A binder for this site on a DUF4304 domain-containing protein from Bacteroidota faced a mixed chemical problem. Tyrosines and small hydrophobic residues lay among glutamates, lysines and arginines, so covering the oily parts risked burying charges without partners.

The target sequence: MDQKFLKYLYDSFTKLVEKYGFIKSTELNEEGVYSIEYSSDTFVIKLEKYRREFYVALYKTGYPDKGVNLFNLLSYLNQTSSDVPESNYFKEEKDLDECYKKQFNYISDTIYQNFDAINDFFKSGNHELKMVDIRKFMLSKYPELFKRT

The starting design, an 81-residue minibinder: MKLSSDSLDAADFFLFRLRKRFGGSDSEVTLVLSRDADDKDSFSIVVTVGDTPIDPEDVMEVMFDFFNPSQLKRLFEFLRR

A model of the two together, with the target as the first chain:
Amino acid sequence: MDQKFLKYLYDSFTKLVEKYGFIKSTELNEEGVYSIEYSSDTFVIKLEKYRREFYVALYKTGYPDKGVNLFNLLSYLNQTSSDVPESNYFKEEKDLDECYKKQFNYISDTIYQNFDAINDFFKSGNHELKMVDIRKFMLSKYPELFKRT
Amino acid sequence: MKLSSDSLDAADFFLFRLRKRFGGSDSEVTLVLSRDADDKDSFSIVVTVGDTPIDPEDVMEVMFDFFNPSQLKRLFEFLRR
């Protein structure tokens, strides 16, 4: 893994580490997927790089099999608002290192700005039931993607 | 017809997640696409471990656990081709 890439990643997540006590954990490469986790007492941020893009899942600490993509959760939590954070992987950025840096900063900033809502979701005693609600919400919001199965 | 590299990348990551979630040491995870002959806008996704189909709800969990709407759109653009 390129040291410049790791520096951008670690720098981008410093504010989450310092303010909310996230601990870097699980770091591996498998089948071209670089994976890293930042863990807190309440939830874990699972960040996975494949090719040009990052896939970001959150799961309750101790429940690694029951996650949710960051932007799906935020869409659910803000479903009555027009100001829902949207994903961006900076497709137009031709410098790959700058593309990654922009993605790291955006993901970290998004989690930082929405930490209380995210943390409250995972602290609730019914987060598994709400995972079902998130999936129903996503099916209703994006019906053209989910007309089958 | 040419697929965008972004759609291929989404499909590759989907297969990686399916193998991690459902794969065993000796089991092959296979993705099968079926189109409804009567509704050209409909298709179904069947994931099997060996010869055993996976519950569609468990497949949907992988999609929502790891893919945002933009990534899902590109994944489905690939799968519908």

Nothing was measured at the bench: every structure and outcome here was computed. Each mutant was made from the working design, the best so far, and its swaps were kept only if they improved the prediction.

The first mutant swapped Q to S at position 71 and R to K at position 74, in the binder's third helix. Q71 had hydrogen-bonded to target E53 and the F54 backbone while lying against Y55, and R74 had paired with target E53 and touched Y89. This variant was predicted to bind far worse. S71 bonded to target Y89 instead, and K74 had no lasting partner. The shorter side chains probably could not hold target E53, though the effects of the two swaps could not be separated.

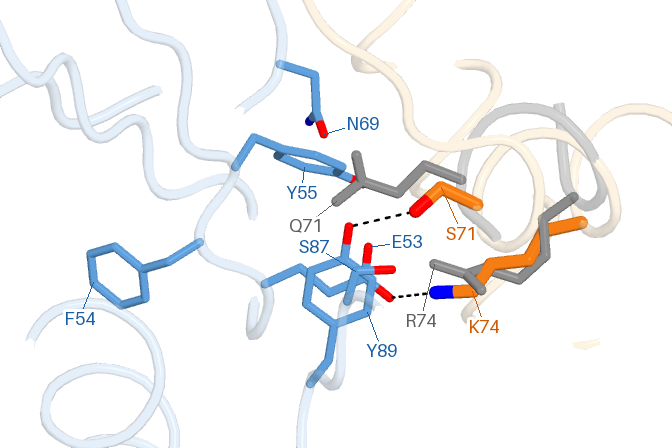
Q to S at 71 and R to K at 74 near target E53, F54 and Y89, with old side chains gray, new ones orange and target residues blue. The close-ups each come from a single predicted structure, whose polar contacts are dashed; some don't hold up in repeat predictions, and the text doesn't count them.

Next came F to Y at position 16, in the first helix, where the ring had rested on target E30, E31 and V33. The binding outlook was likely neutral. Y16 still covered target E31 and V33, suggesting that the added hydroxyl mattered little.

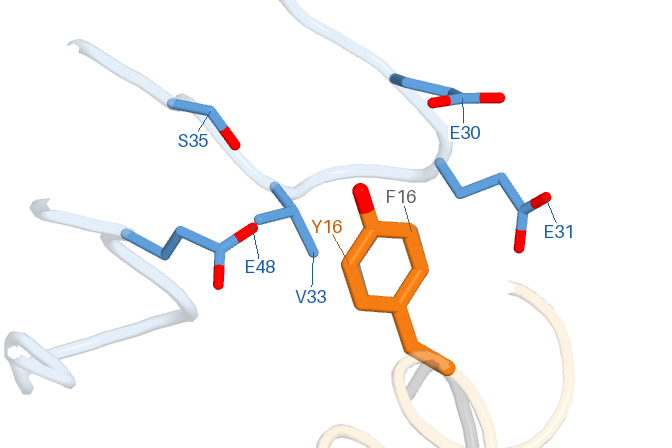
F to Y at 16, beside target E30, E31 and V33.

A swap of S to E at position 42 altered a loop residue that only grazed target R148. Against the working design, predicted binding was essentially unchanged. The glutamate was equally peripheral, and apparently never made use of the positive charge nearby.

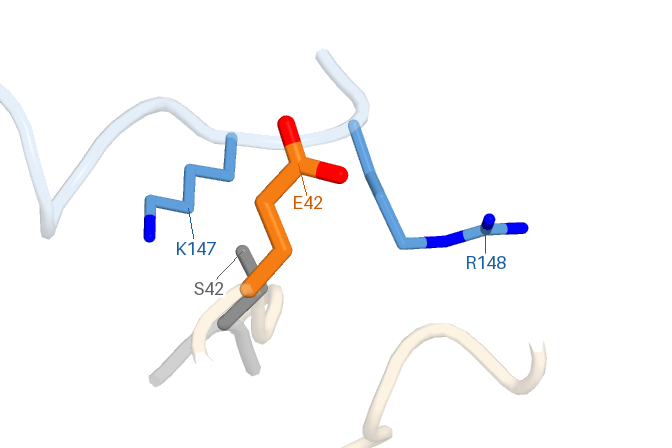
S to E at 42, near target K147 and R148.

Another mutant combined D to E at position 12 with S to R at position 42. In the first helix, D12 had touched and hydrogen-bonded to target Y50, while S42 lay at the fringe. This variant was predicted to bind better and became the working design. E12 kept its hold on target Y50 and added a salt bridge to R51, and R42 met target T149. Longer reach may have helped at either position, but neither swap was tested alone.

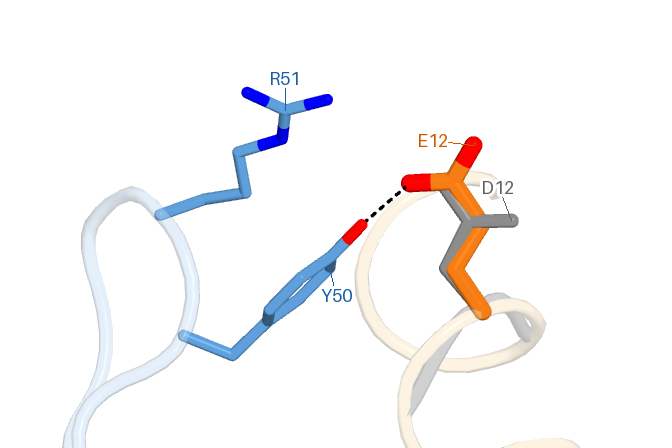
D to E at 12, with target Y50 and R51.

The swap of F to E at position 16 replaced the ring lying over target E30, E31 and V33. The predicted outlook for binding was strongly negative. E16 made no stable contact, and binder R19 and K20 lost their salt bridges to target E31 and E30. An acid presumably both gave up the packing and repelled those glutamates.

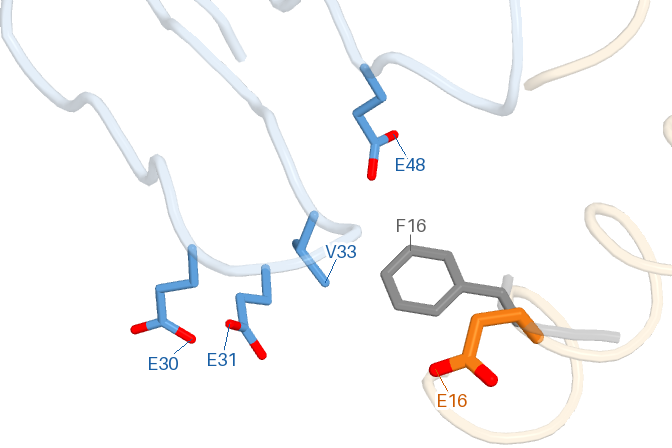
F to E at 16, facing target E30, E31 and V33.

In the second helix, F to M at position 64 changed a residue nestled against target R135, M138 and L139, with its backbone bonded to target N72. The swap was predicted to leave binding about the same. M64 kept that bond and touched target R135, L139 and F146, so a flexible hydrophobic chain seemed an adequate substitute for the ring.

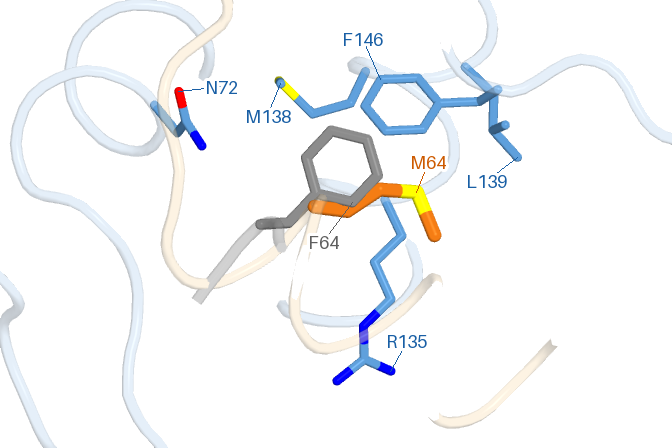
F to M at 64, among target R135, M138, L139 and F146.

With F to R at position 64, the ring beside target R135, M138 and L139 gave way to a charged chain. The modelled variant bound worse. R64 retained the backbone bond and touched target R135 and F146, but it put a positive charge close to that arginine. Since methionine had been tolerated, the charge was a likelier cause than the missing ring.

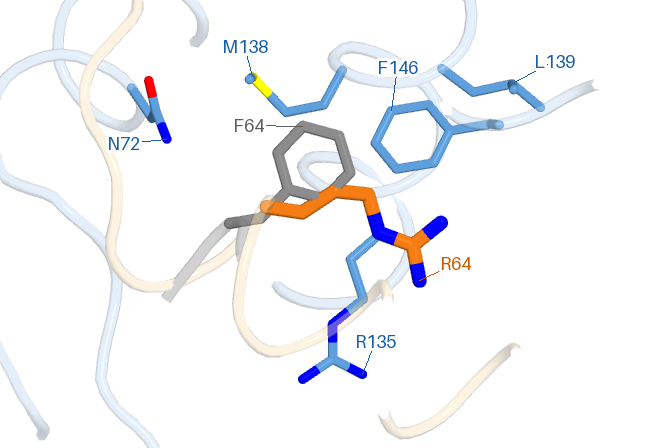
F to R at 64, with target N72, R135 and F146.

Back in the first helix, F to L at position 13 replaced a ring that spanned target V33, E48, Y50 and Y55. The computed binding outlook was sharply negative. L13 no longer reached target E48, and binder Q71 lost its bond to the target F54 backbone. Leucine probably lacked the broad, flat face that suited this tyrosine-lined patch.

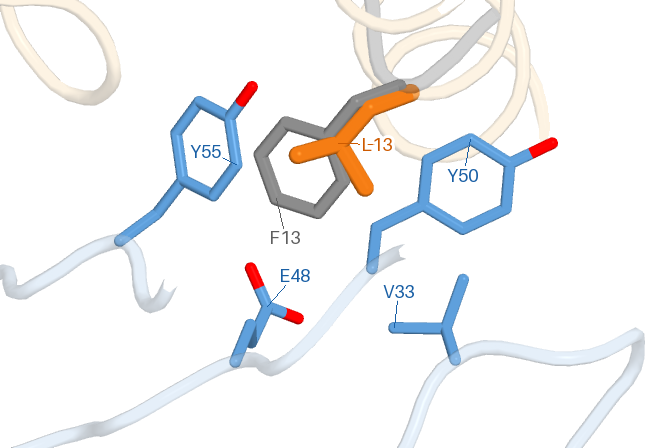
F to L at 13, amid target V33, E48, Y50 and Y55.

The next mutant paired F to D at position 66 with Q to R at position 71. F66, in the second helix, had touched target A57 and bonded through its backbone to N69, while Q71 had engaged target F54 and Y55. Against the working design, the prediction was a far poorer binder. The complex could not be placed reliably, so no contacts explained the loss. Burying two new charges was one possible cause.

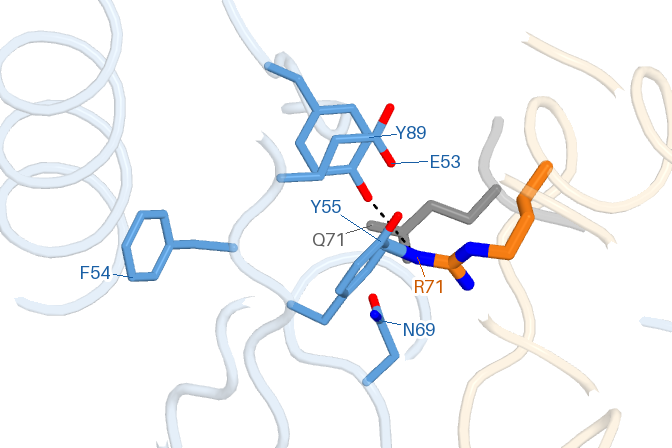
Q to R at 71, near target E53, F54 and Y55.

Swapping F to M at position 64 and F to V at position 66 exchanged the rings that met the target's R135 region and A57. This variant was expected to bind about as well. M64 lay against target R135, M138 and F146, while V66 lost target A57, and both formed backbone bonds to target N69. Those bonds may have mattered more than the ring at 66.

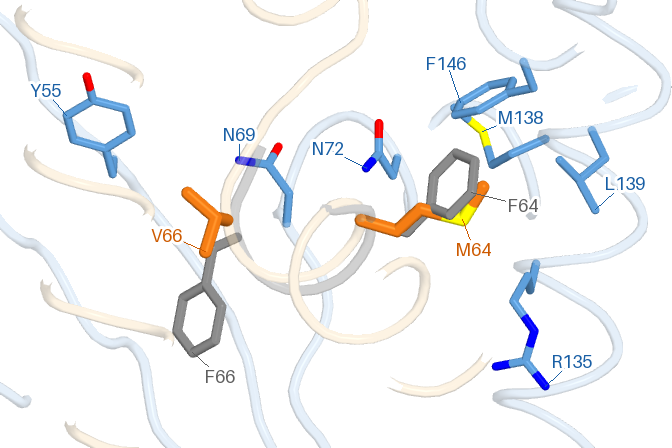
F to M at 64 and F to V at 66, with target N69, R135 and F146.

Then F to Y at position 66 was joined by N to Q at position 68. F66 had contacted target A57 and N69, and N68, in the following loop, had touched target F71 and hydrogen-bonded to S87. The binding outlook was likely negative. Q68 kept those partners and Y66 still met target A57, but its backbone bond to target N69 vanished, as did binder Q71's bond to target F54. Extra bulk from either swap may have nudged this segment out of alignment.

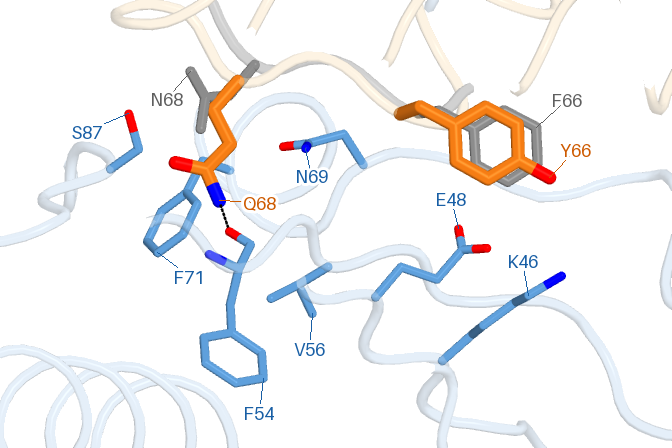
N to Q at 68 and F to Y at 66, near target N69, F71 and S87.

A swap of F to V at position 13 returned to the ring covering target V33, E48, Y50 and Y55. It was predicted to leave a much poorer binder than the working design. V13 touched only the two tyrosines and was probably too small to fill the space.

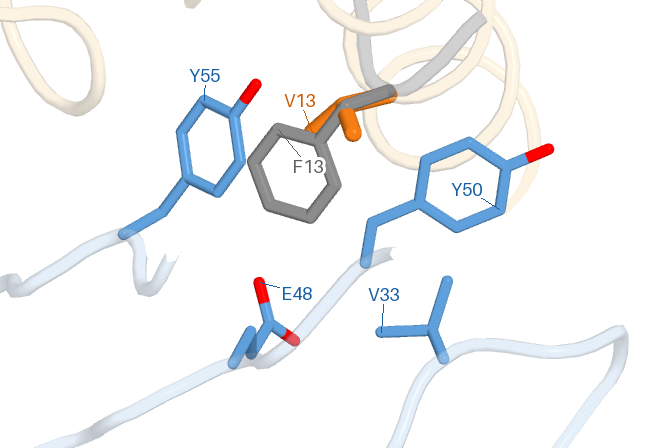
F to V at 13, beside target V33, E48, Y50 and Y55.

Another first-helix mutant carried D to S at position 6 and F to D at position 13. D6 had hydrogen-bonded to target Y89 and paired with K91, while F13 occupied its patch by target Y50 and Y55. The variant was predicted to bind far worse. The binder shifted, S6 lost contact, and binder E12 let go of target Y50. D13 gained a salt bridge to target R51 and a hydrogen bond to Y55, which apparently could not repay the combined losses.

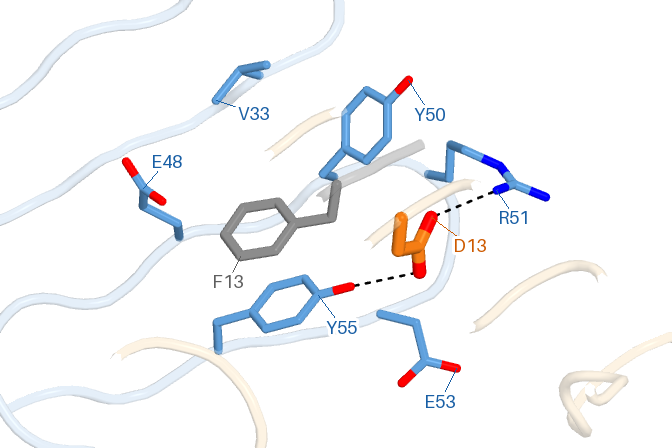
F to D at 13, with target Y50, R51 and Y55.

The swap of E to Q at position 12 removed the charge from a residue bonded to target Y50 and R51. The computed outlook was neutral. Q12 kept the hydrogen bond and packing with target Y50 but lost the salt bridge, suggesting that this bridge was not essential to the earlier gain.

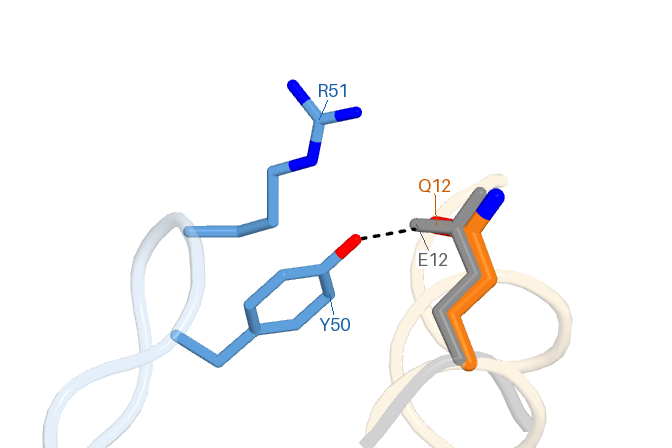
E to Q at 12, beside target Y50 and R51.

In the binder's second strand, F to W at position 43 enlarged a residue that had no persistent target contact in the working design. The swap was predicted to make a better binder and was carried forward. W43 lay against target R148, and its backbone bonded to that of target F146. Binder R35 and K40 also picked up contacts with target R148. The broad indole, well suited to lying against arginine, may have helped settle the target's C-terminal tail.

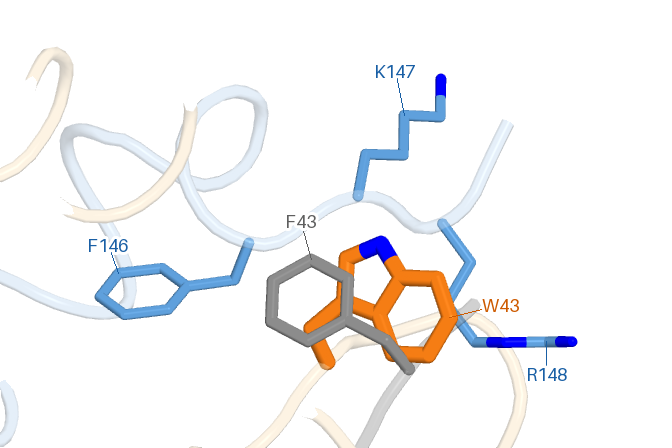
F to W at 43 near target F146, K147 and R148, with the old binder laid onto the new pose.

The same swap, F to W at position 13, enlarged the ring against target V33, E48, Y50 and Y55. This variant was modelled as binding worse. W13 kept three partners but lost target V33, and binder F16 and K20 no longer rested on target E30. Given the results with smaller residues, the patch seemed to favor phenylalanine's particular size and shape.

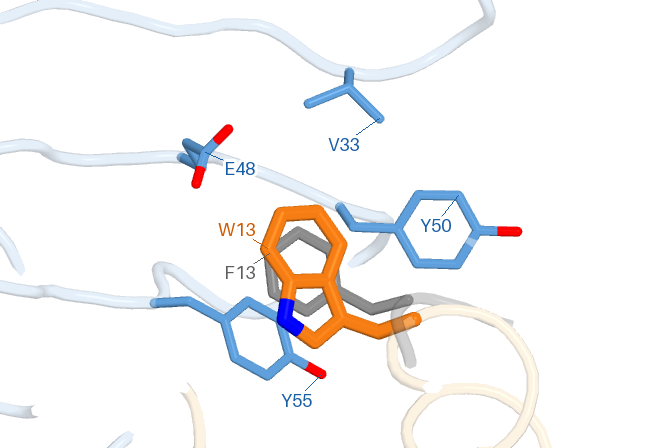
F to W at 13, among target V33, E48, Y50 and Y55.

Next, S to L at position 25 accompanied Q to P at position 71. S25, in a loop, had merely brushed target E31, whereas Q71 had bonded to target E53 and F54 and touched Y55. The predicted binding outlook was strongly negative. No dependable arrangement of the complex emerged. Proline could not supply glutamine's hydrogen bonds and may have disturbed the third helix, although a cost from L25 was not excluded.

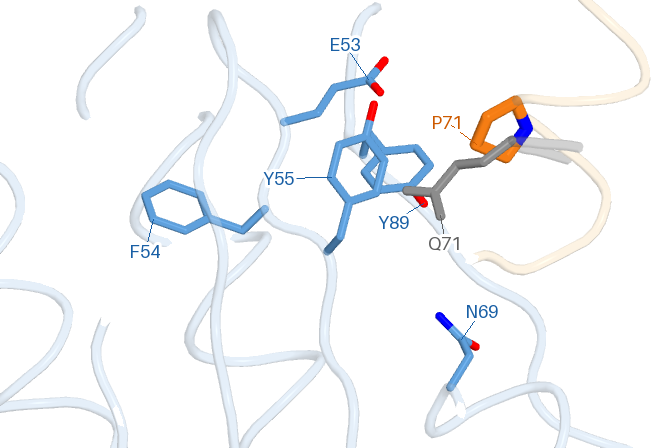
Q to P at 71, with target E53, F54 and Y55.

A further mutant swapped F to M at position 16 and N to P at position 68. F16 had covered target E30, E31 and V33, and N68 had hydrogen-bonded to target S87. Against the working design, the pair was predicted to weaken binding. M16 traded target E30 for Y50, while P68 touched target N69 and S87 without the hydrogen bond. Binder D6 also lost target Y89. Either swap could have been responsible.

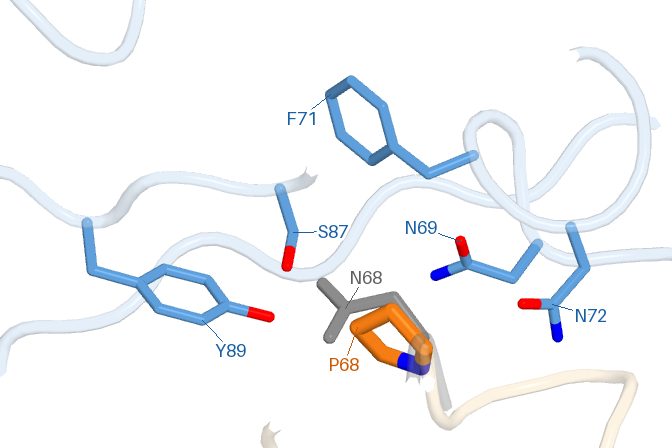
N to P at 68, near target N69, S87 and Y89.

The swap of V to D at position 46 changed a second-strand residue with no regular target partner. This variant was expected to bind about as well. D46 made no steady contact either, which probably explained the indifference.

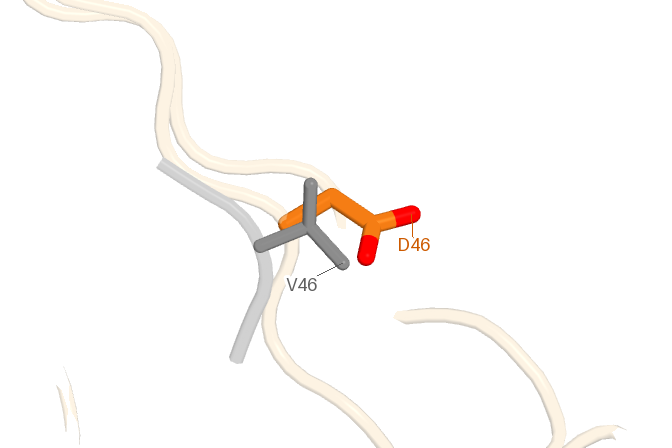
V to D at 46, with no target residue close enough to be drawn.

The best design overall carried D to E at position 12, S to R at position 42 and F to W at position 43. It was predicted to bind far better than the start, with a confidently modelled interface.

Its sequence: MKLSSDSLDAAEFFLFRLRKRFGGSDSEVTLVLSRDADDKDRWSIVVTVGDTPIDPEDVMEVMFDFFNPSQLKRLFEFLRR

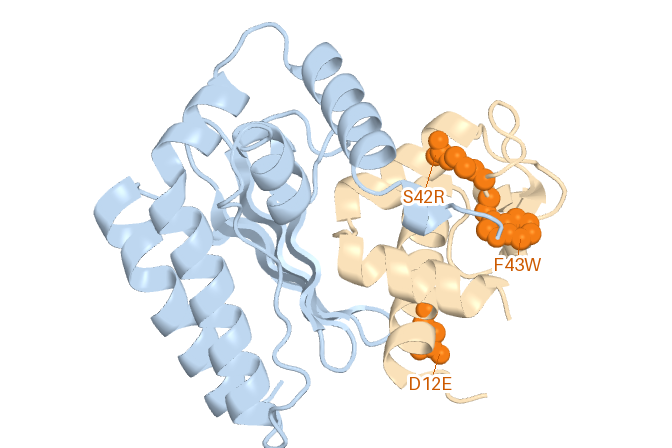
The final complex, with the target pale blue, the binder pale orange and side chains that differ from the start as orange spheres.

Taken together, the predictions favored phenylalanine at binder position 13, across target V33, E48, Y50 and Y55, and phenylalanine or tyrosine at 16. Position 12 suited glutamate or glutamine bonded to target Y50, with arginine at 42 a possible contributor, and position 43 suited tryptophan against the target's tail. Position 64 accepted either phenylalanine or methionine, and 66 tolerated valine alongside that methionine, with the backbone bonds to target N69 intact. The predictions also favored keeping binder D6, N68, Q71 and R74 as polar partners for target Y89, S87 and E53, although these were changed only in double mutants. They argued against resizing the ring at 13, placing an acid at 16 beside the target's glutamates or a positive charge at 64 beside target R135, and, less certainly, putting proline at 68 or 71.